The target was the FdxN element excision controlling factor protein from Cyanobacteriota.

Target sequence: MDKLNLYRELIQKLLTARAKLRSKSDPVESQTIFDTTKDHYQLVHVGWKDSSTRIYGCVLHIDIKDGKIWVQHDGTEDAIADQLVSEGVPKQDIVIAYHAPHVRQYTEFAVG

Starting nanobody, numbered sequentially along the chain: EVQLVESGGGLVQAGGSLRLSCVASGIDVSTSAIAWYRQPPGNERDWVATILPNWIIYADSVKGRFTVSRDNAKNTLYLQMNSLEPEDTATYYCWDLKRDIWGQGTLVTVSS

All structures and outcomes below reflect a model's predictions of the interface rather than laboratory measurements.

The first candidate, A33P, was predicted to associate with the target far less readily than the parent, which was the starting nanobody. The binder's A33, in CDR1, had rested against target G88, whereas the proline variant could not be placed reliably. Proline adds a ring and restricts the backbone, and the site may have had little tolerance for either change.

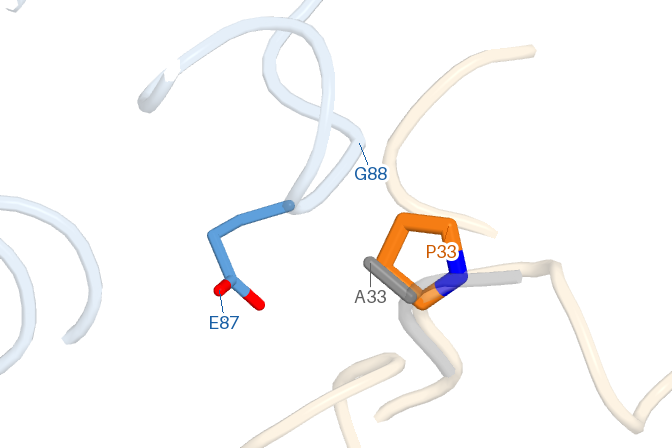
Close-up of A33P near target E87 and G88, with the old side chain in gray, the new one in orange and target residues in blue. Here and below, any dashes link polar atoms that lie close in one sampled model; the text follows the consensus of the predictions, so the two can differ.

Predicted binding strength for the Y58L variant was lower than for the parent. Y58, in CDR2, had only grazed target E9, and leucine made no persistent contact. The binder's Y37 also lost its packing against target M1. Given its marginal direct role, the tyrosine may have mattered more for supporting neighboring binder residues.

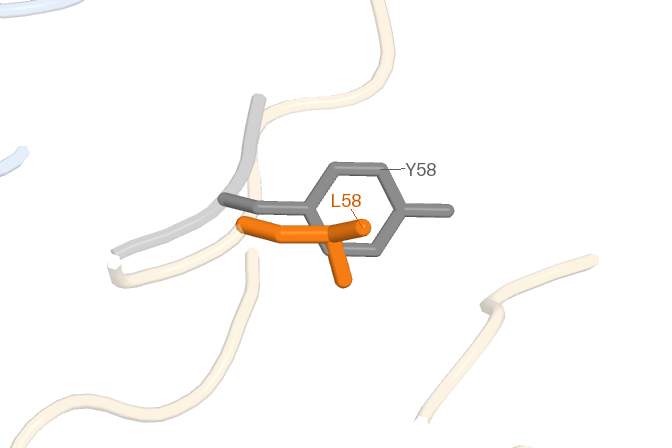
Close-up of Y58L, with no target residue near enough to be drawn.

Computed against the parent, W95V was strongly negative for binding. The CDR3 tryptophan had covered target M1 and K3, and no dependable complex emerged with valine. A broad indole ring suits the long, flexible side chains of methionine and lysine, and valine was probably too short to reach them.

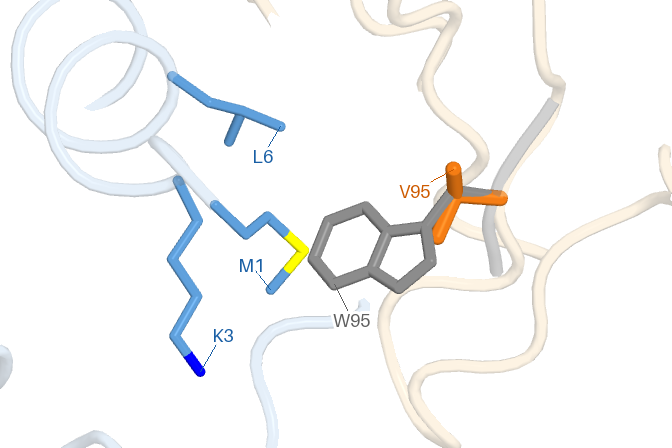
Close-up of W95V, superimposed on the parent's pose, with target M1, K3 and L6.

The I57T variant was expected to bind much less readily than the parent. I57, in CDR2, had lain along a target helix, contacting L6, E9, L10 and K13. With threonine, the binding arrangement became uncertain. Threonine is also beta-branched but is shorter and carries a hydroxyl, which suggested that this leucine-lined surface needed the nonpolar bulk of isoleucine.

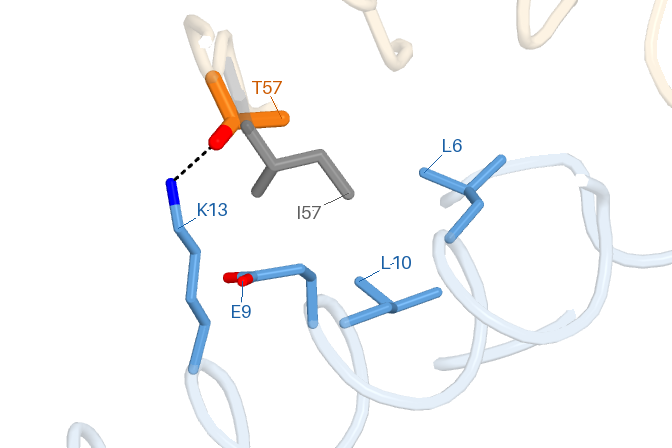
Close-up of I57T with target L6, E9, L10 and K13.

For W55M, modelled binding strength was higher than for the parent. The CDR2 tryptophan had spread across target K13, L14, A17 and E87, while methionine confined its packing to L14. Elsewhere, the binder's framework K63 gained a salt bridge to target E9. A slender, flexible side chain may have let the binder settle more comfortably against the helix, despite touching less of it. This candidate became the parent.

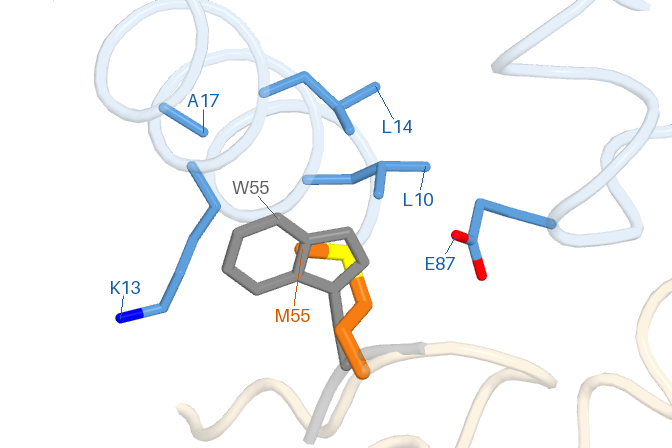
Close-up of W55M with target L10, K13, L14, A17 and E87.

The computed effect of L97I on binding was sharply negative relative to the new parent. L97, in CDR3, had nestled against target K3, Y7, V89 and P90, between the helix and a loop. The isoleucine variant had no well-defined placement. Because the two residues are isomers of similar hydrophobicity, shape was the likely cause, with isoleucine branching closer to the backbone.

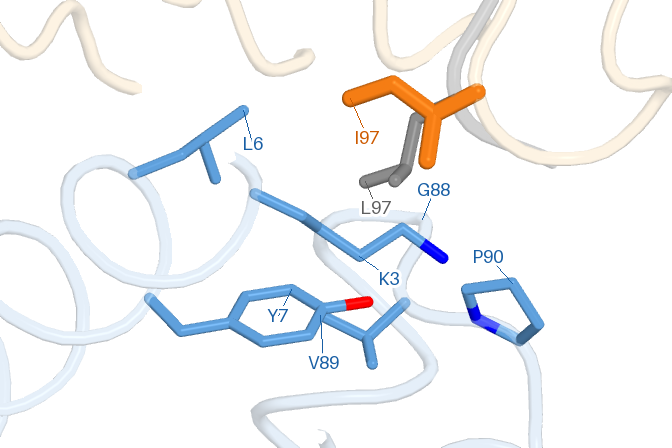
Close-up of L97I, superimposed on the parent's pose, with target K3, L6, Y7, G88, V89 and P90.

The A35Y candidate was predicted to engage the target far less readily than the parent. The binder's A35, in CDR1, had been in light contact with target L6, and tyrosine left the complex without a reliable geometry. Although an aromatic ring can pair well with leucine, there was probably no space for one where a methyl group already reached the target.

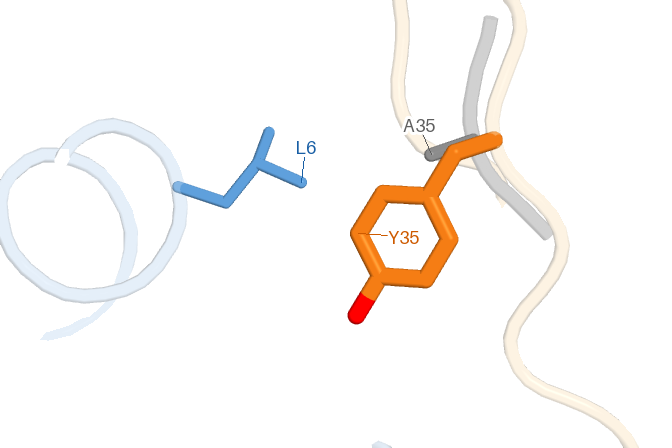
Close-up of A35Y with target L6.

Binding strength for L97V was modelled as much lower than for the parent. The leucine's contacts with target K3, Y7, V89 and P90 again gave way to an uncertain arrangement. Valine shares the beta-branching of isoleucine and is smaller, so both results were consistent with a site that needed leucine's reach and its more distant branch point.

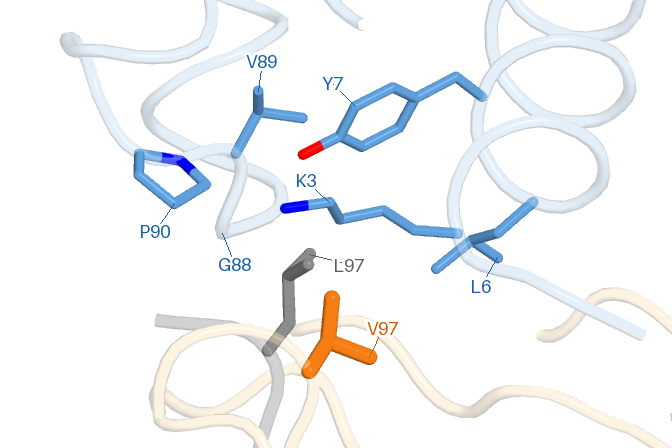
Close-up of L97V with target K3, L6, Y7, G88, V89 and P90.

In the computed comparison with the parent, K98Q was positive for binding. Lysine and glutamine at this CDR3 position both only brushed target G88 and P90, so the contacts did not explain the gain. Removing a positive charge beside an uncharged stretch of loop was one possible contribution. The substitution was retained, and the parent now carried W55M+K98Q.

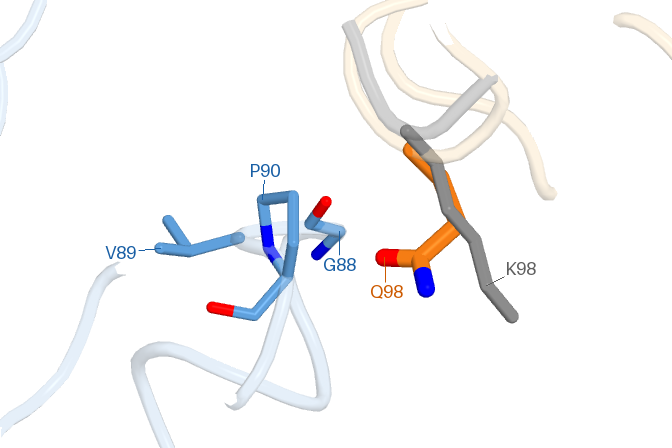
Close-up of K98Q with target G88, V89 and P90.

The A33Y variant was expected to associate much less readily than this parent. The binder's alanine had sat just within reach of target E87 and G88, and the tyrosine variant could not be positioned with confidence. Together with the proline result, this pointed to a confined site where a small side chain allowed close approach to the target loop.

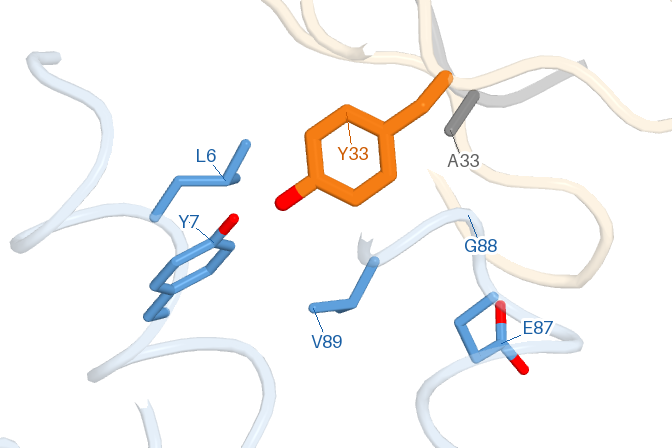
Close-up of A33Y with target L6, Y7, E87, G88 and V89.

Predicted binding strength for L52I fell far below that of the parent. L52, in CDR2, had packed against target E87, and isoleucine yielded no trustworthy binding mode. The shifted branch may have fitted poorly against the glutamate or disturbed the adjoining binder residues P53 and N54, which also contacted it.

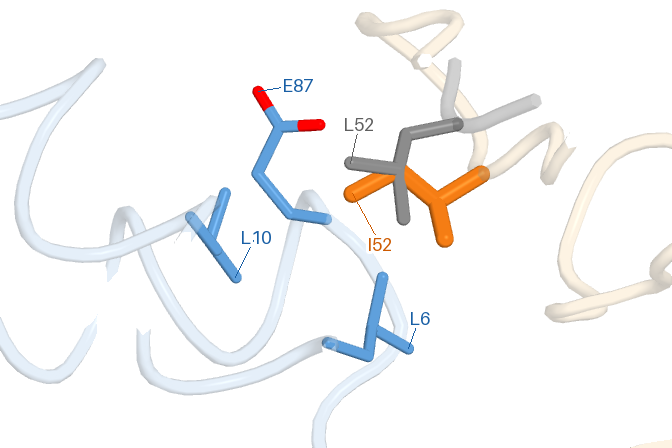
Close-up of L52I with target L6, L10 and E87.

Computed against the parent, L52W was heavily unfavorable for binding. Tryptophan kept the leucine's contact with target E87 and extended to L6, Y7 and L10, while the binder's W95 and L97 also picked up target L6. However, binder Y37 lost its hydrogen bond to the backbone of target D2, binder W47 lost target N5, and binder I57 lost target L6. The binder's K63 also came near the like-charged target K13. The large ring appeared to have gained its contacts by displacing the rest of the interface.

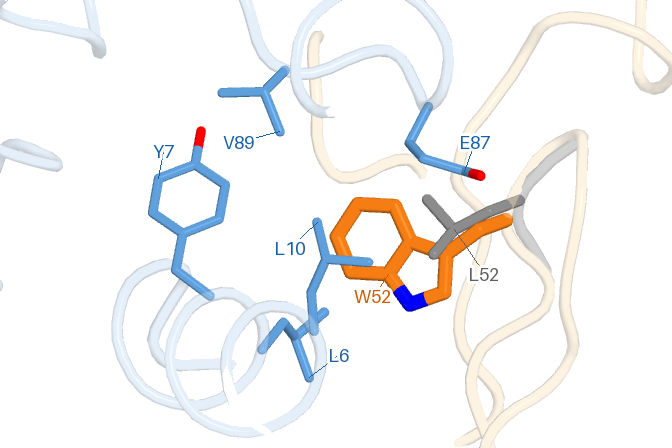
Close-up of L52W with target L6, Y7, L10, E87 and V89.

The N54S candidate was predicted to associate about as readily as the parent. Serine preserved both the backbone and side-chain hydrogen bonds from this CDR2 position to target E87. It gave up the asparagine's packing on that residue, while the binder's M55 gained contact with target K13. Hydrogen bonding thus seemed to matter more here than side-chain size. The parent kept N54.

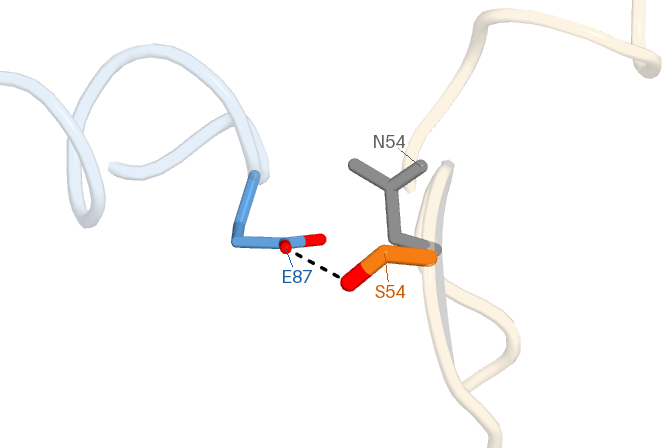
Close-up of N54S with target E87.

For M55L, expected binding strength was far lower than for the parent. In this parent, the binder's methionine had lain against target L10 and L14. Leucine retained L10 but lost L14 and met target K13 and E87 instead. The original tryptophan had also contacted that charged pair, suggesting that an unbranched chain was better able to reach the target's leucines without crowding their neighbors.

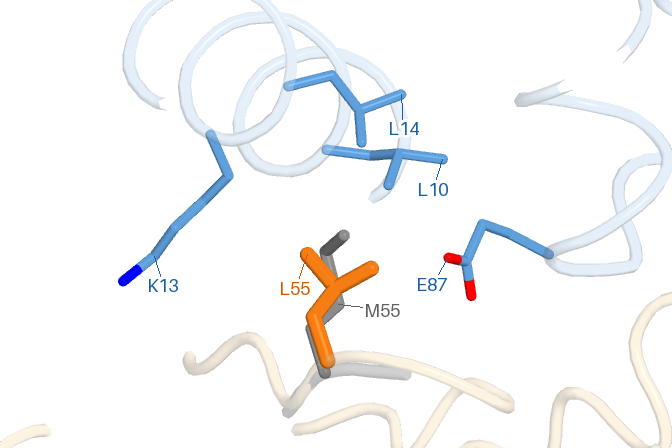
Close-up of M55L with target L10, K13, L14 and E87.

The computed effect of W95D on binding was strongly negative compared with the parent. Packing on target M1 and K3 was replaced by an unresolved binding geometry. Aspartate could in principle have paired with the lysine, but, like valine, it lacked the broad ring that this position seemed to require.

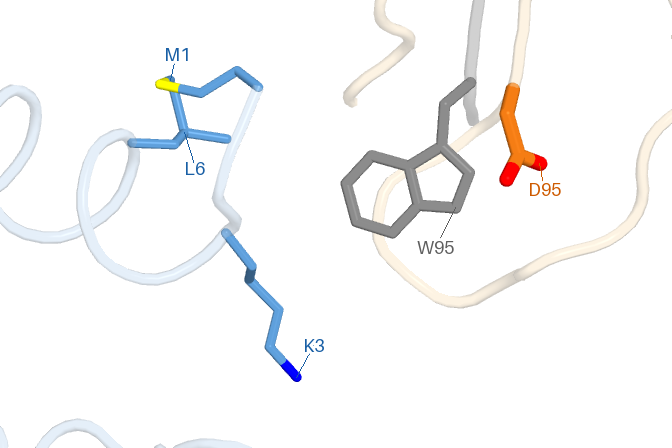
Close-up of W95D with target M1, K3 and L6.

The L52F variant was modelled as associating far less readily than the parent. Phenylalanine added target L6 and L10 to the existing E87 contact, and binder Y37, M55 and L97 gained packing on target D2, E87 and V89, respectively. At the same time, binder Y37 lost target M1, and, as with tryptophan, binder W47 and I57 lost target N5 and L6. With both aromatic residues and isoleucine disfavored, position 52 appeared to depend on leucine's size and shape.

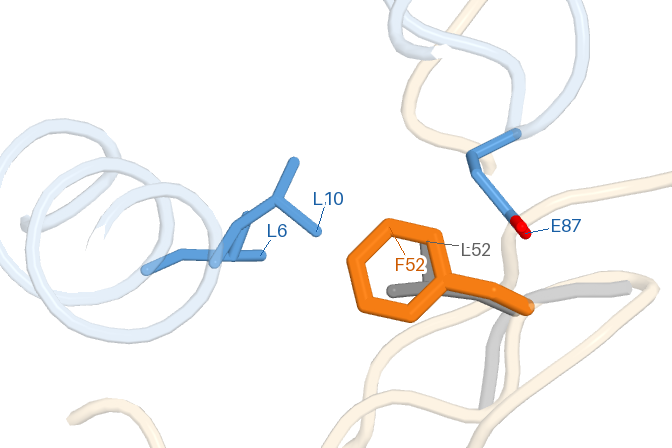
Close-up of L52F with target L6, L10 and E87.

The best design overall was W55M+K98Q, which had a confidently modelled interface and was predicted to bind far better than the starting nanobody.

Final sequence: EVQLVESGGGLVQAGGSLRLSCVASGIDVSTSAIAWYRQPPGNERDWVATILPNMIIYADSVKGRFTVSRDNAKNTLYLQMNSLEPEDTATYYCWDLQRDIWGQGTLVTVSS

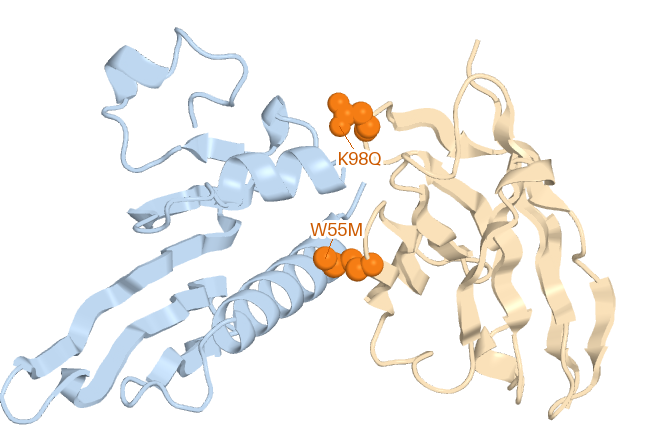
The whole final complex, with the target in pale blue, the binder in pale orange and the side chains that differ from the start as orange spheres.

Overall, the predictions favored a binder that closely followed the target's N-terminal helix and its E87 to P90 segment. Along the helix, they favored nonpolar I57 against target L6 and L10 and flexible M55 against target L10 and L14. Binder W47 and T50 also covered target L6, and binder K63 paired with target E9, although those positions were not varied. At the target's N terminus, the preference was for a large aromatic at binder position 95, accompanied by Y37 and W102 on target M1 and the Y37 hydrogen bond to target D2. Around target E87 and the following loop, the predictions favored leucine at binder positions 52 and 97, a small hydrogen-bond donor such as asparagine or serine at 54, and glutamine over lysine at 98.

The changes to avoid, by the same predictions, were enlarging the binder's alanines at 33 and 35, beta-branching at 52 or 97, aromatic rings at 52, leucine at 55 or 58, threonine at 57 and small side chains at 95. A precise fit appeared to count for more than additional contacts.